# Binding an exposed strand on a NucA/NucB domain

An exposed β-strand poses a double chemical problem: its backbone needs hydrogen-bond partners in place of water, and its side chains need a complementary surface. Here the strand belongs to an Actinomycetes NucA/NucB deoxyribonuclease domain-containing protein, and its partner is a 64-residue minibinder. All structures and binding effects are computed rather than measured.

Target sequence: MGPNTGGCVYAQFTPTYDVSTLNNDTAQVAWHIQWAQRNLAGKWGRKGFGPELTRTMDSALITANRNVACPASIPRPVGKSCDEYPFASTYQGGSLNPDHSCYMVPATQNSLEGSRYRRPWYAANRVLDKDKFWVNVVLPAGITDQEITEKTRAFVKCPG

Starting binder: METLRIPLENKEVLEEILKKLGITLDPPYRVNSSDEEFKKVVEEFRKIIKEDPKKVKGLSKEDL

Structure prediction before any mutation:
Amino acid sequence: MGPNTGGCVYAQFTPTYDVSTLNNDTAQVAWHIQWAQRNLAGKWGRKGFGPELTRTMDSALITANRNVACPASIPRPVGKSCDEYPFASTYQGGSLNPDHSCYMVPATQNSLEGSRYRRPWYAANRVLDKDKFWVNVVLPAGITDQEITEKTRAFVKCPG
Amino acid sequence: METLRIPLENKEVLEEILKKLGITLDPPYRVNSSDEEFKKVVEEFRKIIKEDPKKVKGLSKEDL
């Protein structure tokens, strides 16, 4: 869903979506993204390290991205659902990009990250089809690279 | 619902237009406006392109 009224953006400015490890609504999704941004070859959406993501509003592409990154063949533990990165709502998603990951996160967090944070953020920042954006993972203050590695040790690229 | 994508070279021109119209940036890289305010911003750009085209860079009447 896009904004309901007209507006302007600076063409060369790429907005940043913050997703937080400190927010109980998003924490495990944020940790998955942290792992993905460090470990996927493309460093997707990580400012200074990889390319911007570009939002897709094409529902057929979004569905294809989810089916590739999170196929029904991957078992879902009780209370969890499949989270993919780059997001299914991007042209960097799994159907066009073999360099993607998935991880089983709490189903509530997966749903809330999309519905309460990301989609409203797209609207508020006028990020429409083919528009660029960065993703920043908000980490605990003072966290070390070693602590991040330990926190993300269990996060691995899904088989799909 | 429309988004005008303005090259950064036009930052001073856009800021002059917004000041004239009493519109603020929020966040600092976008203008959220009513459809009426948006039309006024577009109209001000069109006036400048007509009267002093060198003031506006990388943005043509076809973009508006």
């Amino acid at each position: 869903m896009g904004p309901n009224t007209g507006g302007c953006v600076y063409a060369q400015f790429t907005p940043t979506y913050d997703v937080s490890t400190l927010n109980n609504d998003t924490a495990q999704v944020a940790w998955h993204i942290q792992w993905a941004q460090r470990n996927l070859a493309g460093k997707w959406g990580r400012k200074g390290f990889g390319p911007e993501l570009t939002r897709t509003m094409d529902s057929a592409l979004i569905t294809a991205n989810r089916n590739v990154a999170c196929p029904a063949s991957i078992p879902r533990p009780v209370g969890k659902s499949c989270d993919e990165y780059p997001f299914a709502s991007t042209y960097q998603g799994g159907s066009l990009n073999p360099d993607h990951s998935c991880y089983m996160v709490p189903a509530t967090q997966n749903s809330l990250e999309g519905s309460r944070y990301r989609r409203p953020w797209y609207a508020a920042n006028r990020v429409l089809d083919k528009d660029k954006f960065w993703v920043n993972v908000v980490l605990p203050a003072g966290i070390t690279d070693q602590e991040i590695t330990e926190k993300t040790r269990a996060f691995v690229k899904c088989p799909g | 619902m429309e988004t005008l994508r303005i090259p950064l070279e036009n930052k001073e021109v856009l800021e002059e237009i917004l000041k004239k119209l009493g519109i603020t940036l929020d966040p600092p890289y976008r203008v959220n406006s009513s459809d009426e305010e948006f039309k006024k911003v577009v109209e001000e750009f069109r006036k400048i392109i007509k009267e002093d085209p060198k003031k506006v860079k990388g943005l043509s009447k076809e973009d508006l």

The binder's two strands flank target G7 to Y10, while its first helix meets target Y10 and its second covers target G6 to C8. Residues belong to the binder unless labelled as the target's. Each mutant is built from and compared with the current lead, initially the starting binder.

## The first strand and first helix

What does T3Y + L4F + L14M do?

Prediction: The mutant is a poorer predicted binder. On the first strand, T3 hydrogen-bonds to target R126 and L4 rests against target C8; helical L14 meets target Y10. Two new rings may crowd the strand, but their placement is uncertain.

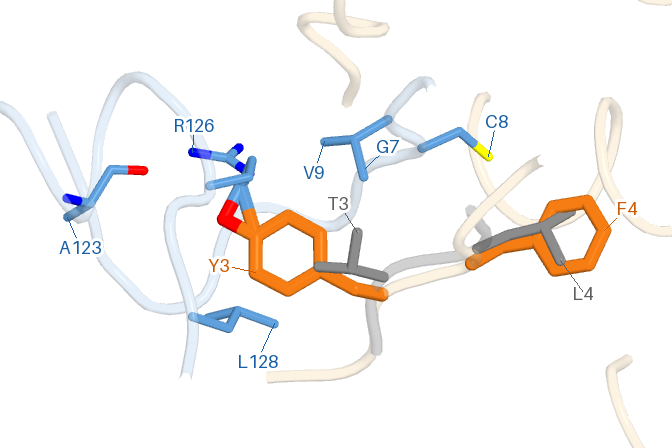
T3Y and L4F near target C8, V9 and R126, with old side chains gray, new ones orange and target residues blue. These views use one predicted model apiece and draw its polar contacts as dashes; the description keeps to bonds found in a majority of the models.

How does K11F + L14K fare?

Prediction: It is predicted to destabilize the complex. Both original helix residues lie against target Y10. No reliable pose emerges, though partly burying a charge at position 14 could be costly.

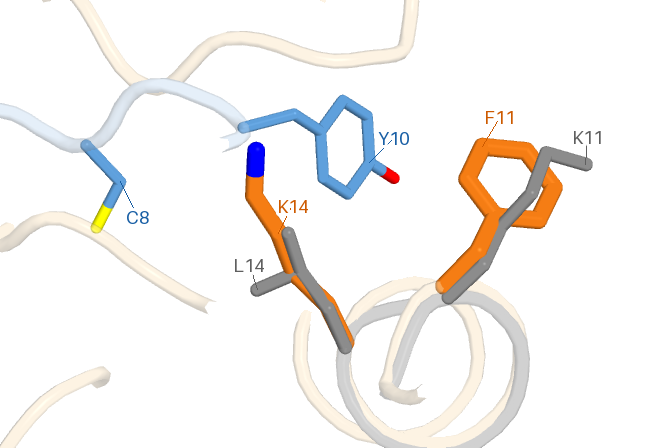
K11F and L14K, overlaid on the earlier pose, near target C8 and Y10.

What follows from L4M + R5G + L14Y?

Prediction: A poorer predicted binder results, with no dependable pose. Alongside the changes facing target C8 and Y10, glycine removes the side chain that forms a salt bridge with target D131, and may loosen the strand.

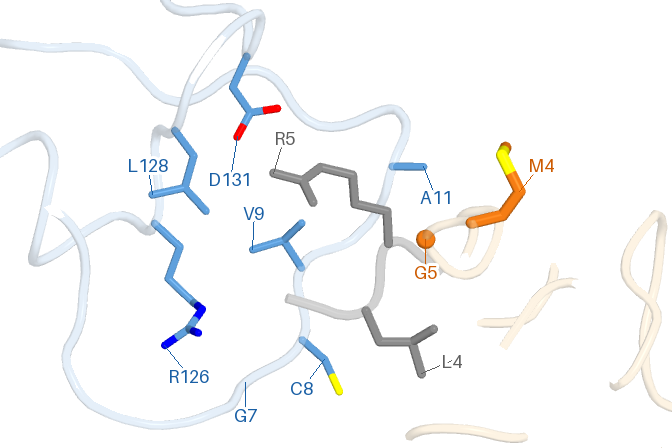
L4M and R5G, overlaid on the earlier pose, near target C8, V9 and D131.

What about R5L + I6G + P27R + D35E?

Prediction: These replacements are predicted to destabilize the complex. The new contacts are uncertain, but leucine cannot keep R5's salt bridge, and glycine cannot cover target C8 as I6 does.

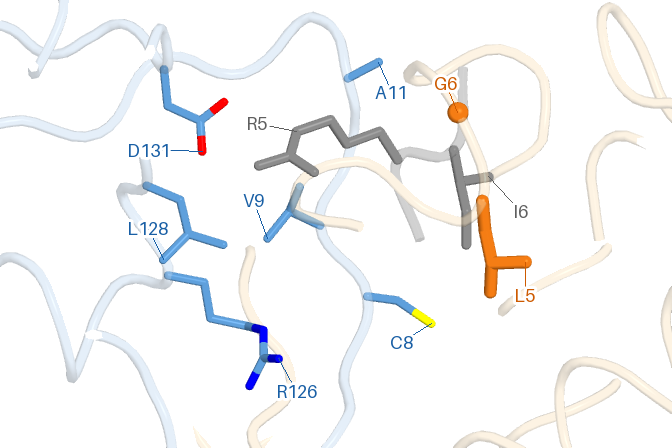
I6G and R5L, overlaid on the earlier pose, near target C8, V9 and D131.

## Both strands and the adjoining loops

How does L4A + P7L + L14K + S33D compare?

Prediction: It is a poorer predicted binder and cannot be placed reliably. Alanine offers target C8 less surface than L4 does, and lysine again replaces a nonpolar neighbour of target Y10; either might contribute.

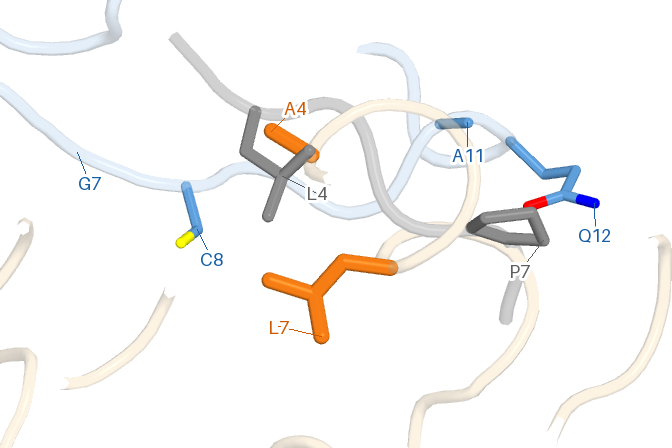
L4A and P7L, overlaid on the earlier pose, near target C8, A11 and Q12.

What does T3S + L14F + R30L + S33L do?

Prediction: This mutant is a far better predicted binder and becomes the current lead. S3 keeps the hydrogen bond to target R126, while F14 reaches target C8 as well as Y10. On the second strand, L30 gives up arginine's hydrogen bond to target A124 and lies against target V9, N125 and R126. In the next loop, L33 pairs its backbone with target G6 and covers target G7. I6, E15 and L25 also gain contact with target Y10. Fuller nonpolar cover plausibly helps, though no single replacement can take the credit.

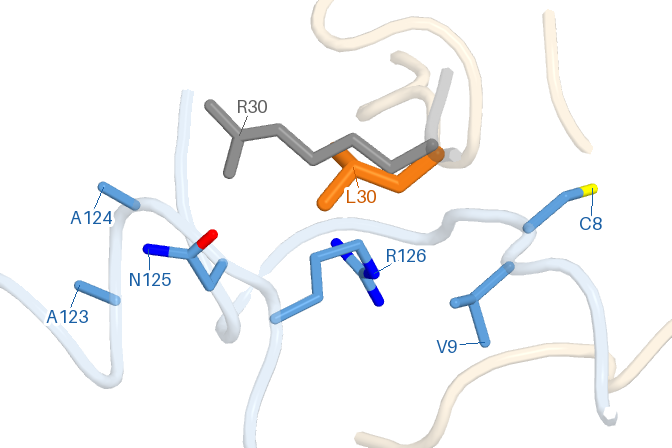
R30L near target V9, A124, N125 and R126.

What follows from S3T + P27N?

Prediction: Predicted binding is about unchanged, and the current lead stays. Threonine regains contact with target V9 and, like serine, hydrogen-bonds to target R126, suggesting that either small hydroxyl side chain serves. Loop position 27 makes no lasting contact either way.

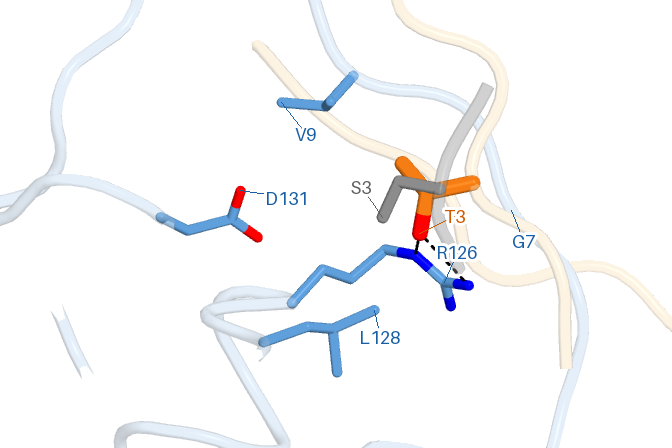
S3T near target V9 and R126.

How does S3T + L8E + L30R + N32L fare?

Prediction: It is predicted to destabilize the complex greatly, leaving no trustworthy pose. Charges replace the leucines beside target Y10 and V9, and L32 cannot reproduce asparagine's hydrogen bond to target R126. Any of these could matter.

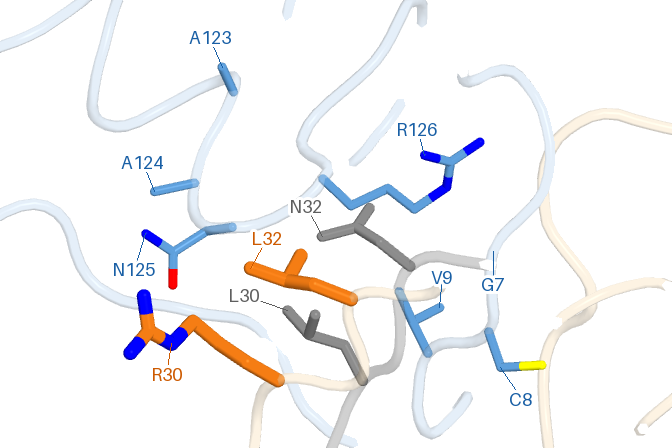
L30R and N32L near target V9, N125 and R126.

What about M1I + L4I?

Prediction: The pair is predicted to stabilize the complex and is carried forward. I1 still touches target N4 and T5; I4 retains backbone bonds to target G7 and V9 and contact with target C8. These unchanged contacts do not explain the gain, although β-branched isoleucine generally favors strands.

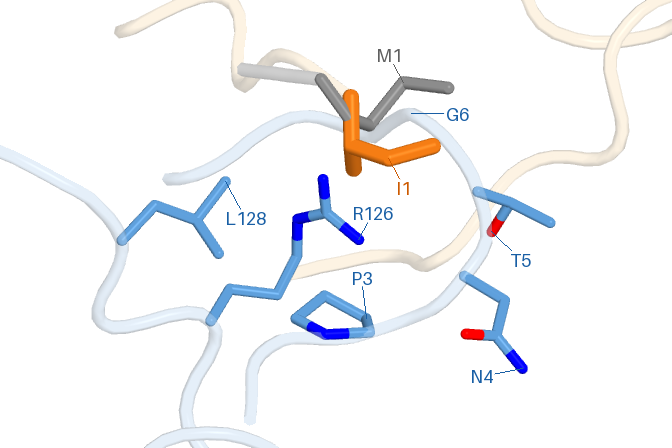
M1I near target N4 and T5.

## The helices and the loop before the second strand

How does I1M + Y29K + I49A compare?

Prediction: It is a far poorer predicted binder, of uncertain pose. Y29K removes a loop ring that meets target F13 and hydrogen-bonds to target N125. I49 has no lasting target contact, so trimming it may instead affect the binder's fold.

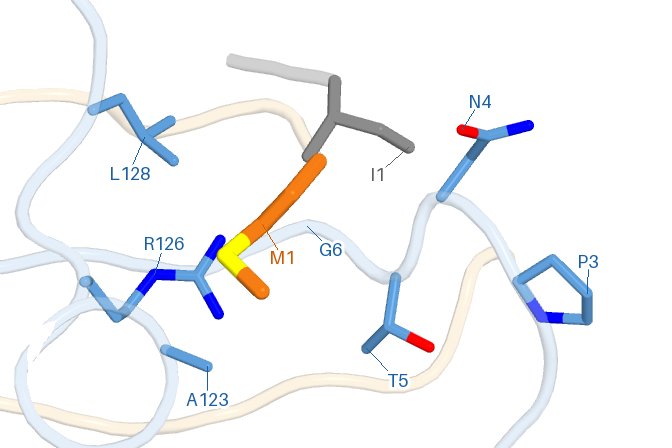
I1M near target P3, N4 and T5.

What does E15A + V41Y do?

Prediction: The mutant is predicted to destabilize the complex severely. Alanine cannot keep E15's hydrogen bond to target Y10. V41, on the second helix, only grazes target C8, and tyrosine may be too bulky there, but no reliable pose confirms this.

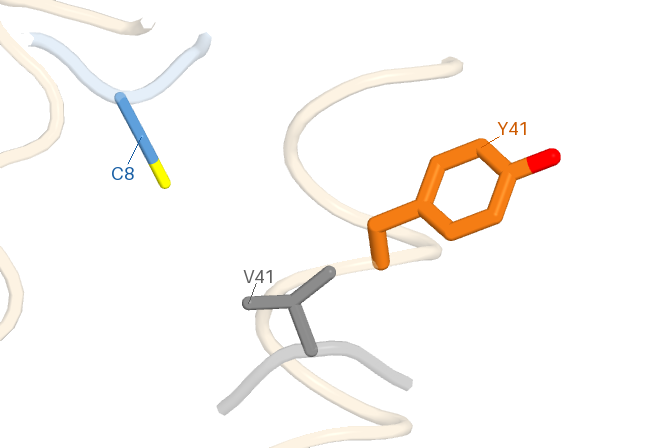
V41Y, overlaid on the earlier pose, near target C8.

What follows from K11R + L25G?

Prediction: The result is a poorer predicted binder. Arginine preserves lysine's contact with target Y10, but G25 and E15 no longer engage that ring. Glycine may also make the loop too flexible.

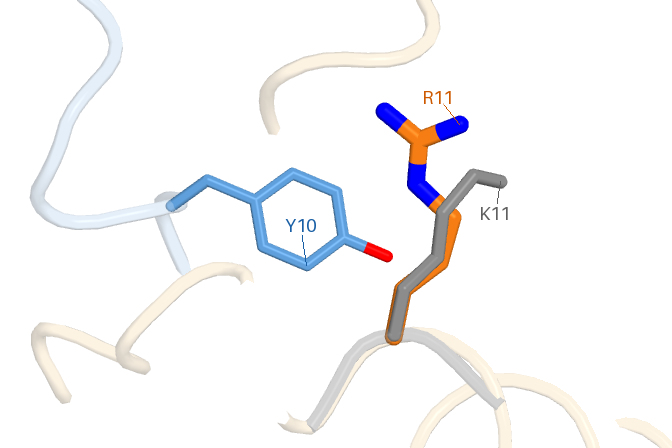
K11R beside target Y10.

How does L25Q + P27N + Y29H fare?

Prediction: It is a better predicted binder and becomes the current lead. H29 keeps the backbone bond to target Y10 and contact with target F13, but loses the hydrogen bond to target N125. Q25 only brushes target Y10, E15 loses its bond to that residue, and N27 makes no lasting contact. The contacts leave the gain unexplained, but suggest that neither L25's packing nor E15's bond is essential.

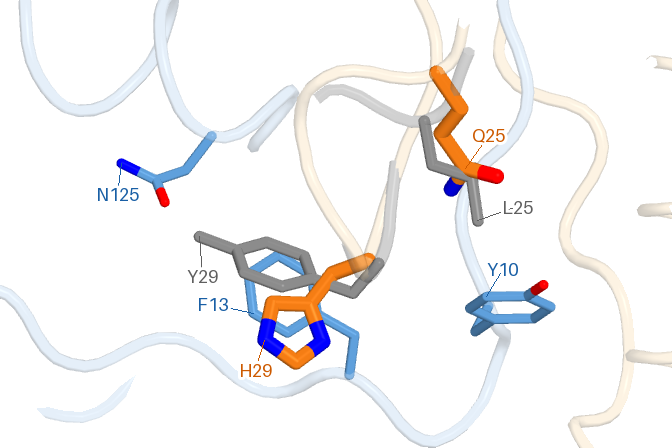
Y29H and L25Q near target Y10, F13 and N125.

What about I4Y + H29V + E37K?

Prediction: Together they are predicted to destabilize the complex. Backbone pairing survives at positions 4 and 29, V29 still meets target F13, and helical position 37 stays off the interface. Y4 loses isoleucine's contact with target C8, one plausible cause.

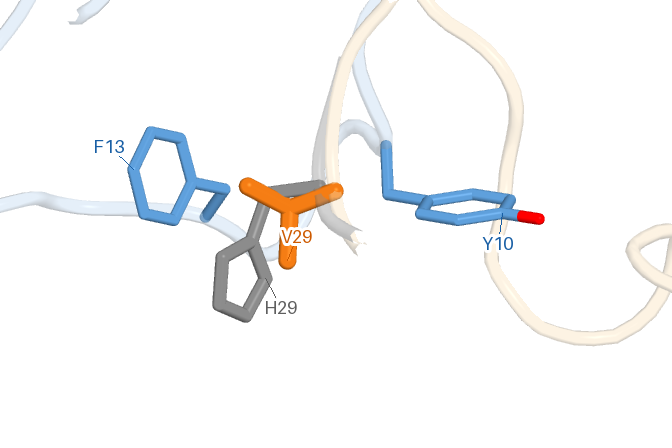
H29V near target Y10 and F13.

What does H29R + L33Q do?

Prediction: It gives a far poorer predicted binder. R29 adds hydrogen bonds and a salt bridge with target D131. However, Q33 loses leucine's hold on target T5 to G7, and E2 and S3 release target R126. The new polar contacts apparently fail to offset the losses at that end of the strand.

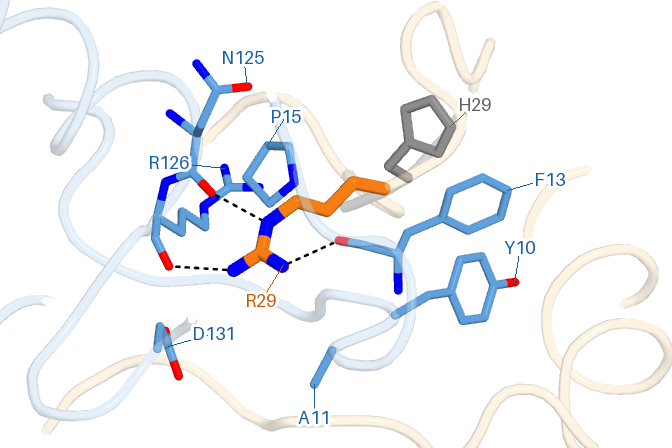
H29R near target F13, N125, R126 and D131.

## The cover around the target strand

How does I6V + E9D + V31L + F38H compare?

Prediction: It is predicted to destabilize the complex strongly, and its pose is unresolved. I6 and V31 flank target C8, while F38 covers target G6 and G7. Altered shapes and a more polar ring may spoil this fit.

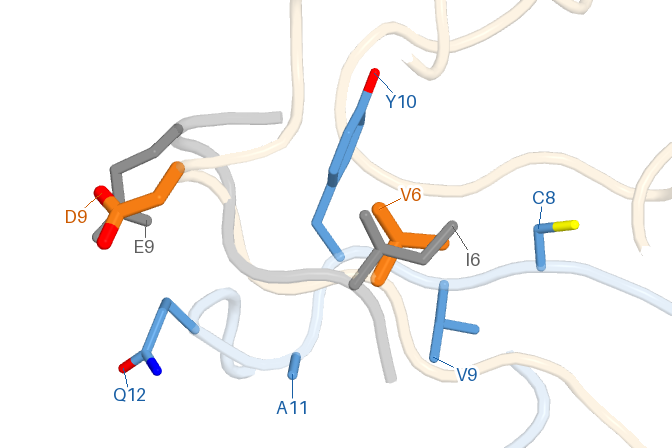
I6V and E9D near target C8, Y10 and Q12.

What follows from E2T + L8E + H29K + N32R?

Prediction: This is a far poorer predicted binder, with no dependable placement. Charges replace L8 beside target Y10 and H29 beside target F13. Arginine at position 32 might also repel target R126, asparagine's hydrogen-bond partner.

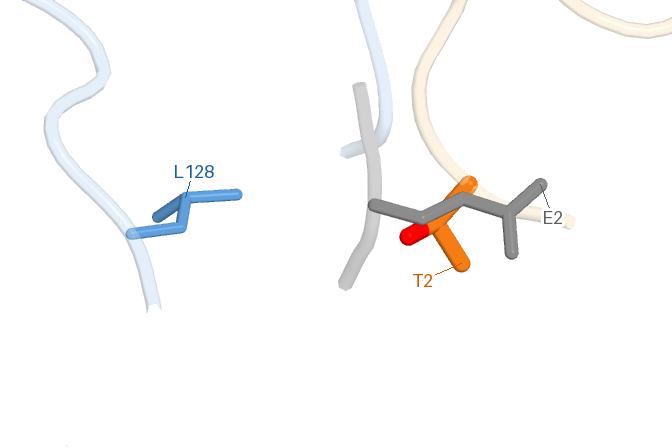
E2T, overlaid on the earlier pose, near target L128.

How does L8E + F38S + V41W fare?

Prediction: These replacements are predicted to destabilize the complex greatly. E8 keeps its backbone bond to target Q12 but leaves target Y10. Neither S38 nor W41 holds contact with the target, and E2 loses its backbone bond to target G7. Lost nonpolar cover is a likely contributor.

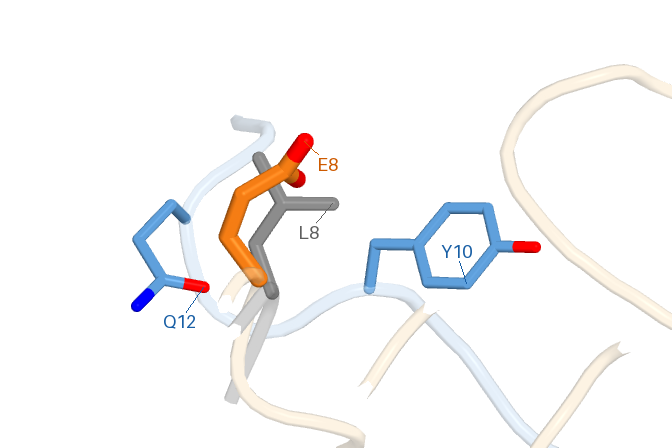
L8E near target Y10 and Q12.

## The whole interface

The best design is a far better predicted binder than the start and carries M1I + T3S + L4I + L14F + L25Q + P27N + Y29H + R30L + S33L.

Final sequence: IESIRIPLENKEVFEEILKKLGITQDNPHLVNLSDEEFKKVVEEFRKIIKEDPKKVKGLSKEDL

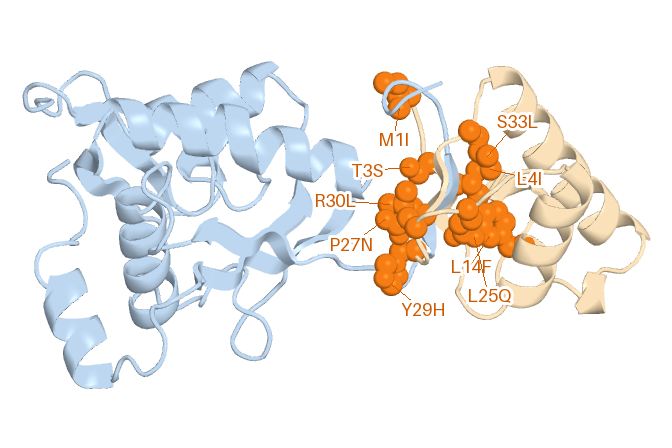
The final complex, with the target pale blue, the binder pale orange and side chains that differ from the start as orange spheres.

The predictions favor backbone pairing along both edges of the target strand, through positions 2, 4 and 6 on one side and 29, 31 and 33 on the other. Around it they favor fitted nonpolar side chains: I4, I6 and V31 at target C8, L8 and F14 at target Y10, L30 at target V9, and L33 and F38 over the target's glycines. The favored polar partners are serine or threonine at position 3 and N32 for target R126, R5 for target D131, and histidine's compact ring at position 29 for target F13.

Because replacements come in groups, these individual preferences remain inferences. The predictions argue against glycine in the first strand, charges at positions 8, 14 and 29, aromatic bulk at 4 and 41, and polar substitutes for L33 or F38.